Designing a small binder for an Hsp20 heat shock protein

A tyrosine set between a histidine and a glutamate marks one strand of the site studied here, on an Hsp20 family heat shock protein from Lentisphaera. The binder is a miniprotein of 81 residues. All structures are computed, and every effect on binding is a model's judgement of the interface rather than a measurement.

Target sequence: MKHKVQPLVDIVDSAENFYLYFDLPGVNESDLDVGVEGHVLSVQAKQLIGDPDKPETYREKNYECHYELGETIDVEKIKAKLDQGVLKLDLPKIAKKGPSKIKIDVA

Starting binder: MLRIQLVRADDARYVVIRDPDDDGDDALARAEFYDDDDDDVTATVDFVADGQNYRFTVYRSAPDDDDDDNYRYRIRLRPLQ

Modelled complex:
Amino acid sequence: MKHKVQPLVDIVDSAENFYLYFDLPGVNESDLDVGVEGHVLSVQAKQLIGDPDKPETYREKNYECHYELGETIDVEKIKAKLDQGVLKLDLPKIAKKGPSKIKIDVA
Amino acid sequence: MLRIQLVRADDARYVVIRDPDDDGDDALARAEFYDDDDDDVTATVDFVADGQNYRFTVYRSAPDDDDDDNYRYRIRLRPLQ
């Protein structure tokens, strides 16, 4: 039975952005999945530990976490960078949506 | 799987642990931080979910320099034996 681990996270809640920093040691980009659906940010990652050629030393550590940030995120402008075991996310907040209805005067 | 929720209200912010499979509004753990407090603050809450003990820790600090009035939340959620 696989056990999912919550990664350590730092969250900076700024006026226009969220910045998130996840500690994901030993995780390669090919084993990392980041997504936003609705208001929920999801991070899933797999850390491979040991030597795959020596099965008794080999194991997988699975990270999974879900965050609701309380504000609408501009998914089109998300920036993600994995550097030295730290996943940095730059999540721009969306400005409040204004009225979209156009009034038409008819004679 | 547990979900971490940030909630902002008036002069306070909450970091809440919830179970998304639960239809209720019940929080499993909750840490509250006030915006008018300039001190570094640590909140620790122990809770149980699905028969497992957890320790939920939130460490709030304010970055100085170029991040005026922006708070940083370090969140750790780990199982206890």

That tyrosine is the target's Y67. Initially, the binder's first strand pairs with the target's H66 and E68, and its sixth strand with the target's V9 and I11. Edits always refer to the binder, and each mutant is built on the current lead and compared with it.

1. L6->V with Y71->R is strongly disfavored by the calculation. No reliable pose emerges. In the starting binder, L6 rests against the target's I11 and L69, while Y71 only grazes the target. A shorter side chain at 6 may fail to fill that space, though the arginine could also be responsible.

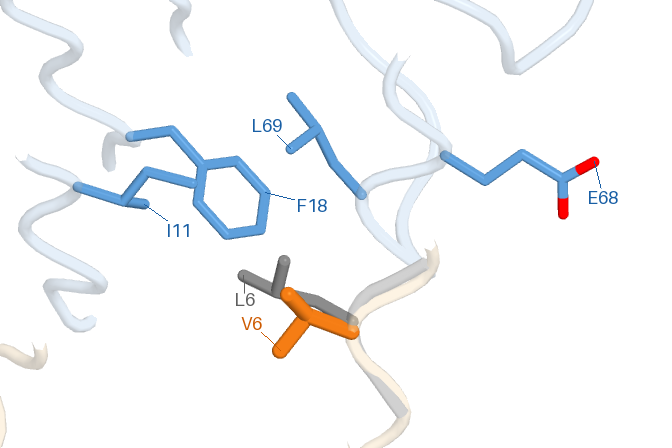
L6->V overlaid on the earlier pose near target I11, F18, E68 and L69, with the old side chain gray, the new one orange and target residues blue. Each close-up shows one of several predicted models, with close polar atoms joined by dashes; the description keeps to bonds found in a majority of the models.

2. R8->E with Y73->F gives higher predicted affinity and becomes the current lead. Binder R8 sat near the like-charged target K93; E8 forms a salt bridge with it and touches target F18, although it also approaches the acidic D13. As the pose shifts, F73 packs against target D13 and F18, and its backbone hydrogen bond moves from I11 to D13. Either edit could account for the gain.

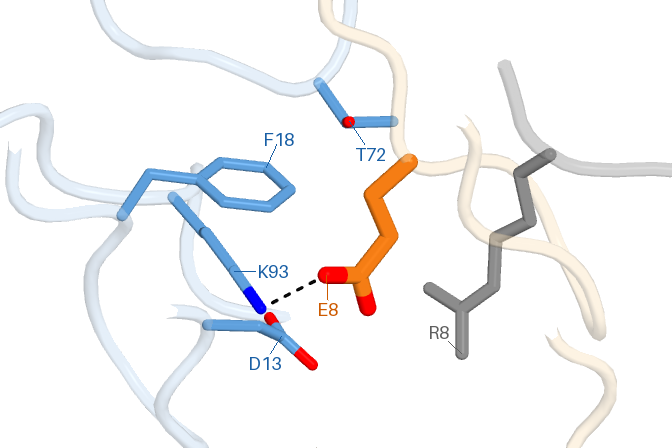
R8->E with target D13, F18, T72 and K93.

3. I4->M with P20->L leaves predicted affinity about the same, and neither is kept. M4 retains the backbone bonds to target H66 and E68 and extends its packing from Y67 to V9 and C65. L20 reaches target H66, whereas proline had no steady partner. Lost binder hydrogen bonds to target E68 may offset these additions.

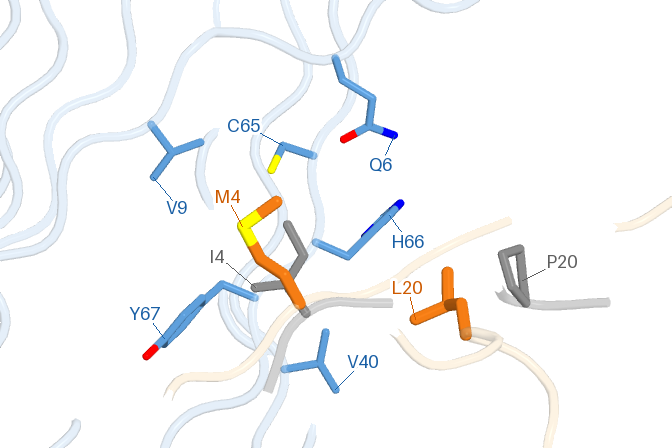
I4->M and P20->L with target V9, V40, C65, H66 and Y67.

4. P20->L with D67->E is much less likely to bind, by the model. L20 gains contact with target V40 and H66, while binder position 67 has no stable partner before or after. In the shifted pose, binder L6 loses its backbone bonds to target E68 and G70, so looser strand pairing may outweigh the new packing.

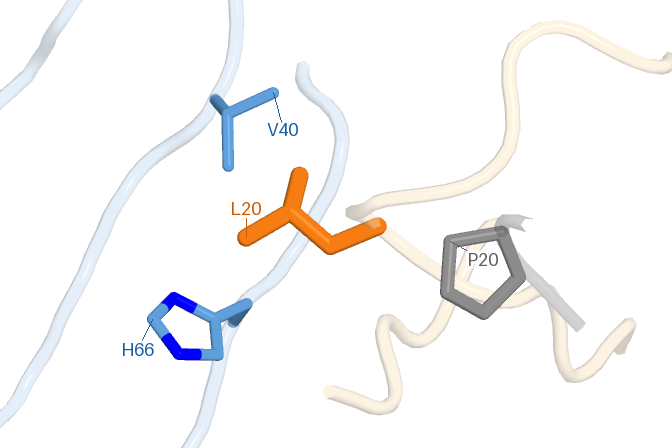
P20->L with target V40 and H66.

5. Q5->R, E8->R and R13->H together are favored by the calculation and become the current lead. R5 turns a hydrogen bond with target E68 into a salt bridge, and binder R18 also pairs with that glutamate as the pose moves. H13 exchanges a salt bridge to target D13 for a hydrogen bond and packing. The restored R8 only brushes D13, so the bridge to target K93 appears dispensable. Positive charge gathered around E68 is a plausible source of the gain.

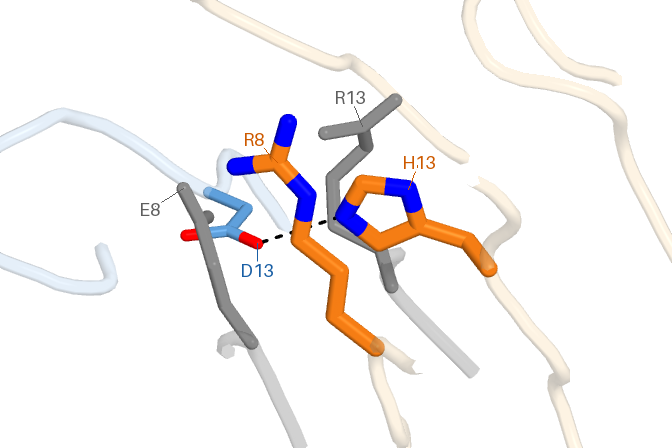
E8->R and R13->H with target D13.

6. R72->E with R76->Q makes predicted affinity much lower. Position 72 still packs on target V12, and position 76 loses only a marginal touch on L8, so the contacts explain little. Replacing two positive charges with an acid and an amide may suit the region around target D10 poorly.

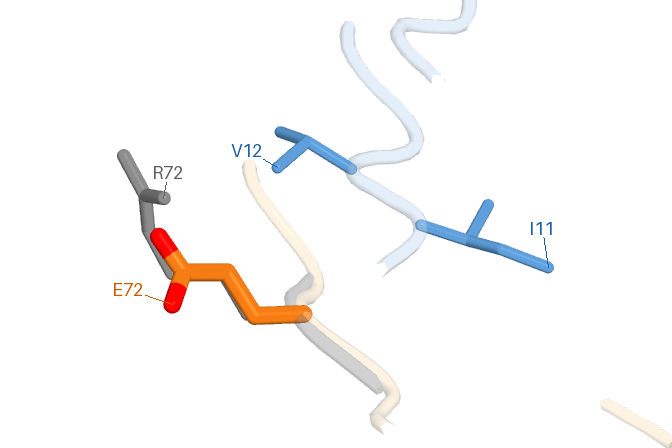
R72->E with target I11 and V12.

7. The combination I4->D, L6->V and R76->D is heavily disfavored by the calculation. The model cannot place it with confidence. Binder I4 lay against target Y67, and L6 against I11 and F18; a carboxylate and a shorter branch are probably poor substitutes on this nonpolar surface.

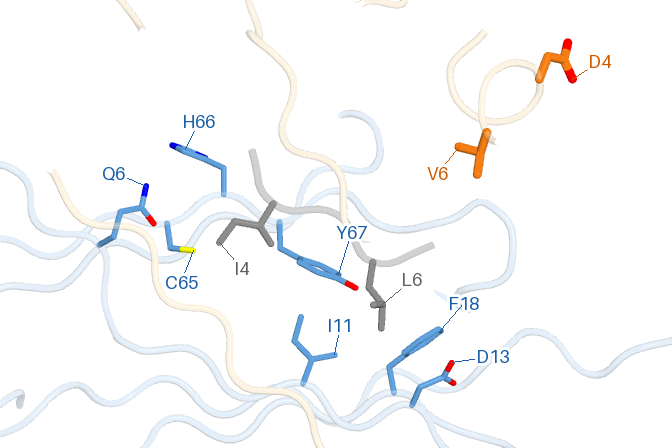
I4->D and L6->V overlaid on the earlier pose near target I11, F18, H66 and Y67.

8. I4->M with R5->I is less likely to bind, by the model. M4 preserves the isoleucine's contacts, but I5 can only pack on target E68, and binder R3 loses its salt bridge there too. Since methionine was tolerated in the third mutant, the lost charge pairing is the likelier cause.

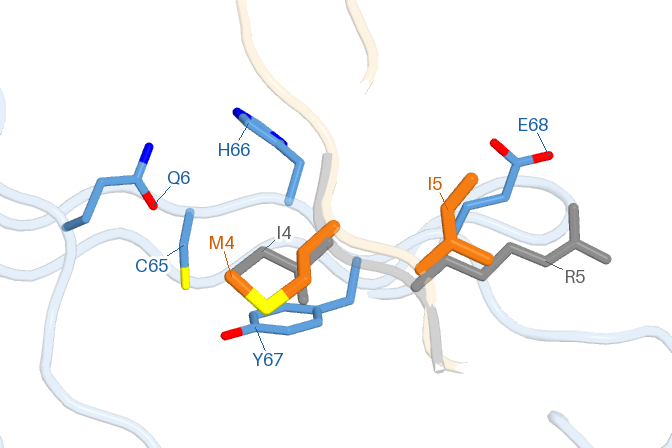
I4->M and R5->I with target H66, Y67 and E68.

9. With I4->L and R18->F, predicted affinity is far lower. L4 keeps the strand pairing and adds target I11 to its packing on Y67. F18 in the binder has no steady partner, whereas the arginine bridged to target E68. This again suggests that E68 favors positive neighbors, although the pose also shifts and binder H13 loses its hydrogen bond to target D13.

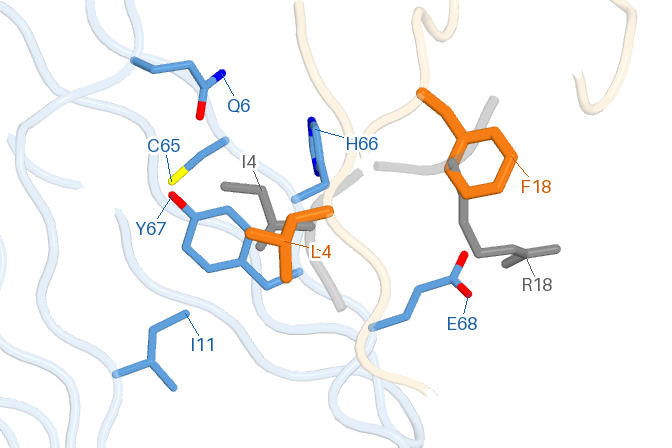
I4->L and R18->F with target I11, H66, Y67 and E68.

10. Y71->H with F73->I is strongly disfavored by the calculation. Both positions keep their backbone bonds, to target D13 and I11 respectively, leaving the result unexplained by contacts. The original rings may help support the binder's own strand.

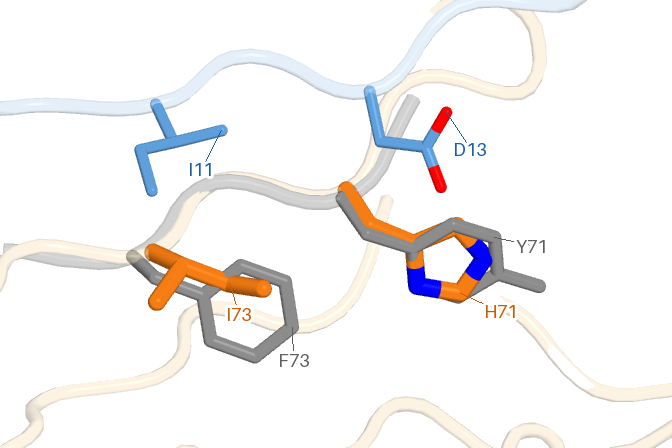
Y71->H and F73->I with target I11 and D13.

11. L6->V with F73->L is far less likely to bind, by the model. It yields no dependable complex. The edits shrink both the side chain lying on target I11 and F18 and the one whose backbone pairs with I11. Valine at 6 is again suspect, but has not been tested alone.

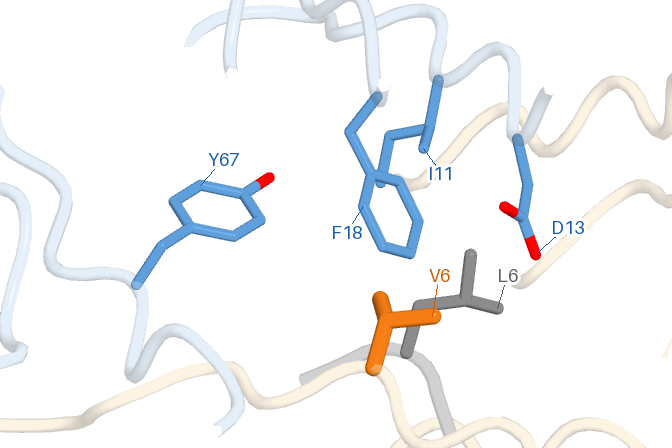
L6->V with target I11, D13, F18 and Y67.

12. R18->L with F73->W gives much lower predicted affinity. The binder's placement becomes uncertain. Leucine cannot replace the salt bridge to target E68, and tryptophan may crowd the strand that pairs with target I11.

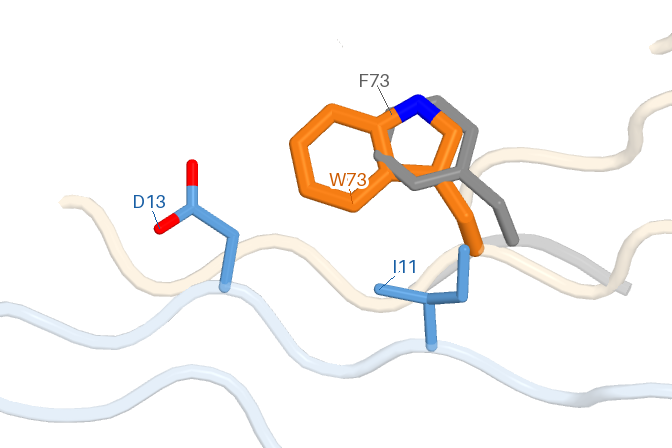
F73->W with target I11 and D13.

13. The calculation strongly disfavors I4->V with R8->A. No convincing pose is found. Because binder R8 made only a glancing contact with target D13, reduced packing of position 4 on target Y67 is a reasonable guess, though the edits cannot be separated.

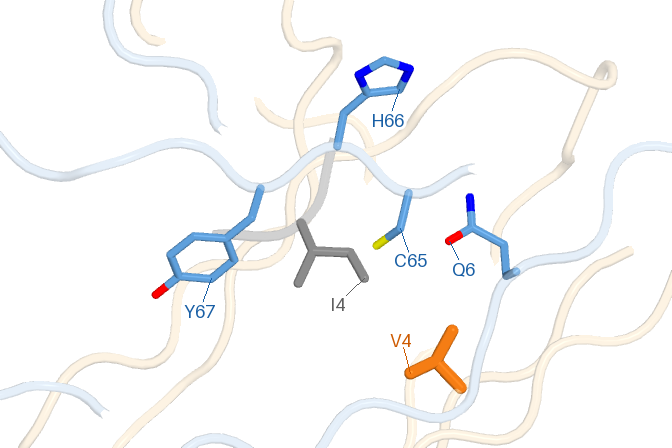
I4->V overlaid on the earlier pose near target C65, H66 and Y67.

14. L6->I with F73->L is much less likely to bind, by the model. I6 still meets target I11, but trades F18 for Y67 and adds a backbone bond to E68. L73 keeps its backbone bond, while binder N70 loses its hydrogen bond to target S14 and I75 leaves target I11. Unlike valine beside the same L73, isoleucine at 6 permits a defined pose.

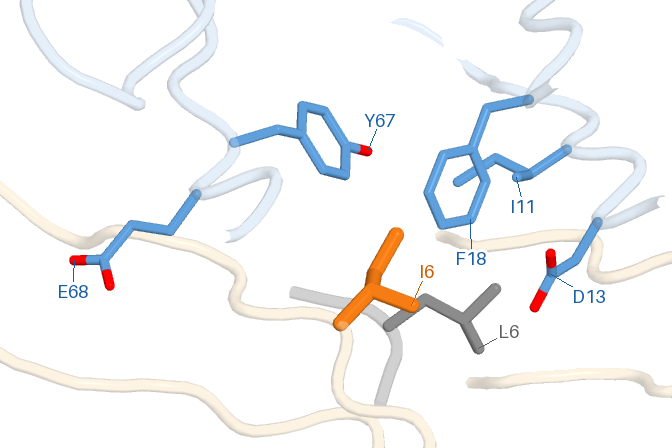
L6->I with target I11, F18, Y67 and E68.

15. For N70->Q with R72->E, predicted affinity is far lower. The model settles on no trustworthy arrangement. Binder N70 had hydrogen-bonded to target S14, and R72 had packed on V12. Glutamate at 72 is shared with the sixth mutant, strengthening the suspicion that an acid fits badly here.

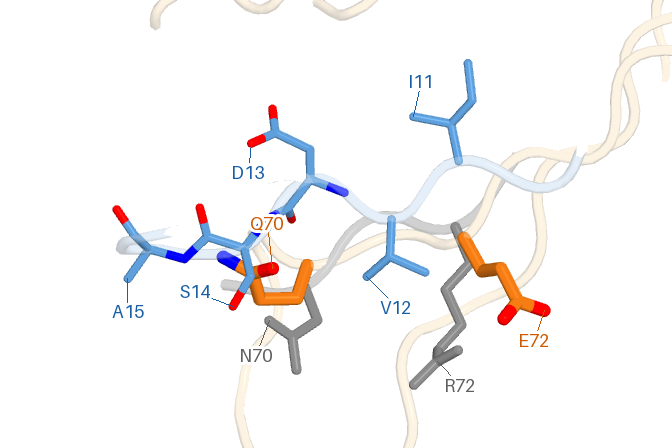
R72->E and N70->Q overlaid on the earlier pose near target V12, D13 and S14.

16. D10->A with H13->R is disfavored by the calculation. Binder position 10 has no steady target contact in either form. R13 regains its salt bridge to target D13 in place of the histidine's hydrogen bond and packing, while binder L6 leaves target F18 and I75 leaves I11. The bridge apparently does not compensate.

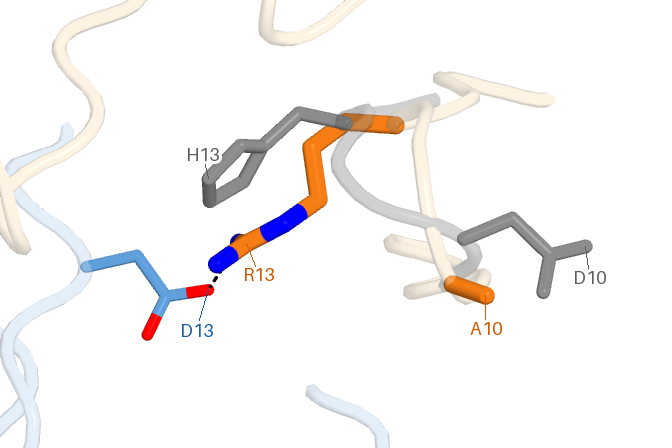
H13->R and D10->A with target D13.

17. Y71->I with F73->I is less likely to bind, by the model. The backbone bonds to target D13 and I11 persist, but binder I75 no longer packs on I11. The penalty is smaller than in the tenth mutant, which differs only at 71, so isoleucine is preferred to histidine in this background, perhaps because it favors strands.

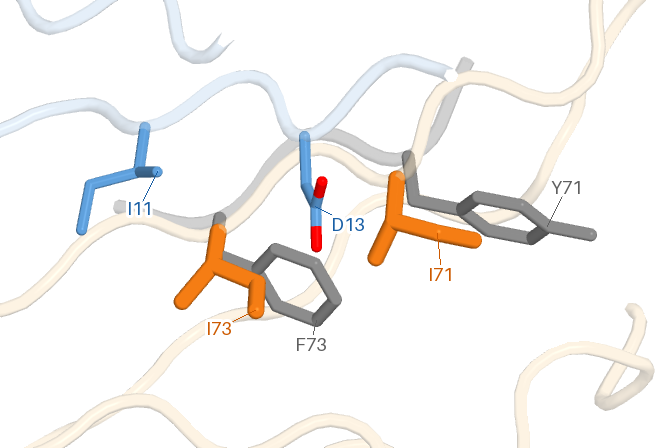
Y71->I and F73->I with target I11 and D13.

18. I4->Q with R72->K makes predicted affinity much lower. No pose is predicted with confidence. Lysine keeps the charge beside target V12, which points toward the polar glutamine facing target Y67, without clearing the lysine.

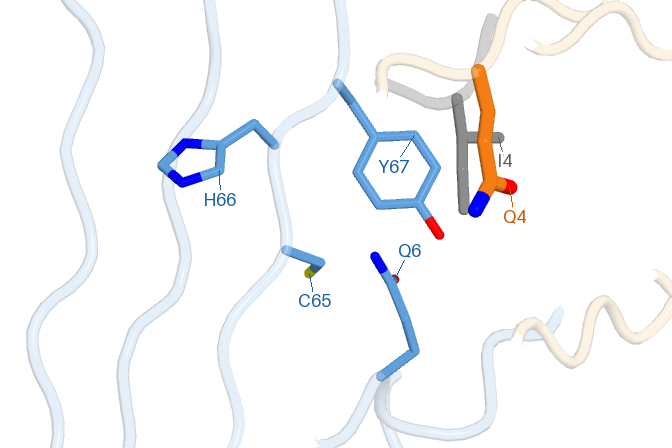
I4->Q with target C65, H66 and Y67.

19. N70->V with L77->I is favored by the calculation and becomes the current lead. V70 packs against target S14 instead of hydrogen-bonding to it, and I77 keeps the contact with target Q6. Binder L6 loses its packing on target I11, and H13 its packing on D13, so the contacts do not readily explain the gain. Both new residues are beta-branched and may steady the sixth strand.

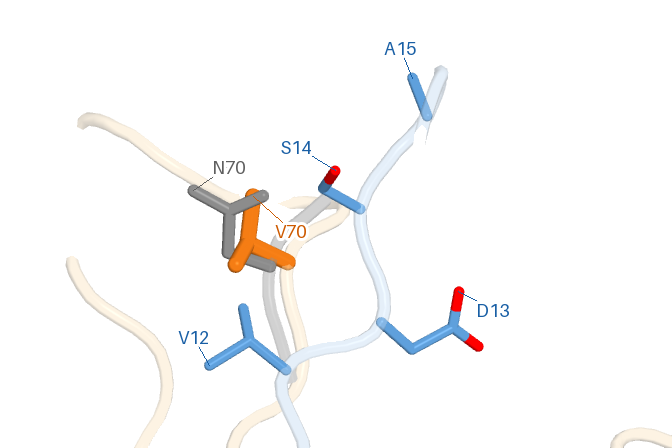
N70->V with target V12, D13, S14 and A15.

This last mutant is the best overall, with a confidently modelled interface and far higher predicted affinity than the start. It carries Q5->R, R13->H, N70->V, Y73->F and L77->I.

Final binder: MLRIRLVRADDAHYVVIRDPDDDGDDALARAEFYDDDDDDVTATVDFVADGQNYRFTVYRSAPDDDDDDVYRFRIRIRPLQ

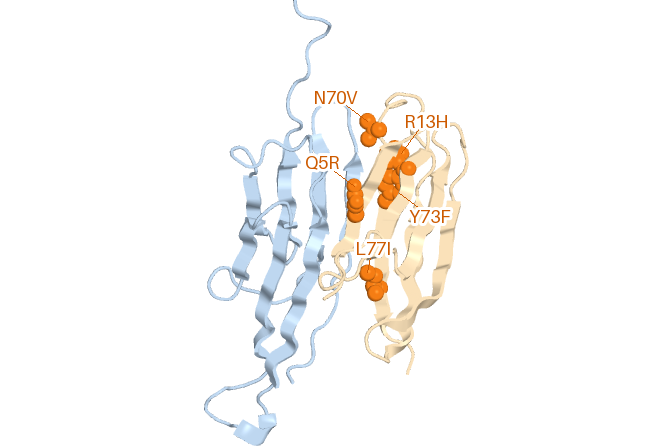
The final complex, with the target pale blue, the binder pale orange and side chains that differ from the start as orange spheres.

The predictions favor a binder that pairs with two target strands, through I4 to the backbone of H66 and E68, and through Y71, F73 and I75 to that of D13, I11 and V9. They favor substantial nonpolar side chains at binder 4 and 6, facing target Y67 and F18, aromatic rings at 71 and 73, and branched residues at 70 and 77. Arginines at binder 3, 5 and 18 suit target E68, R74 complements target D10, and H13 offers D13 a hydrogen bond.

The calculations argue against valine at binder 4 or 6, a polar residue at 4, an acid at 72, replacing F73, and removing positive charge near target E68. Since every mutant combines edits, these preferences at individual positions remain inferences.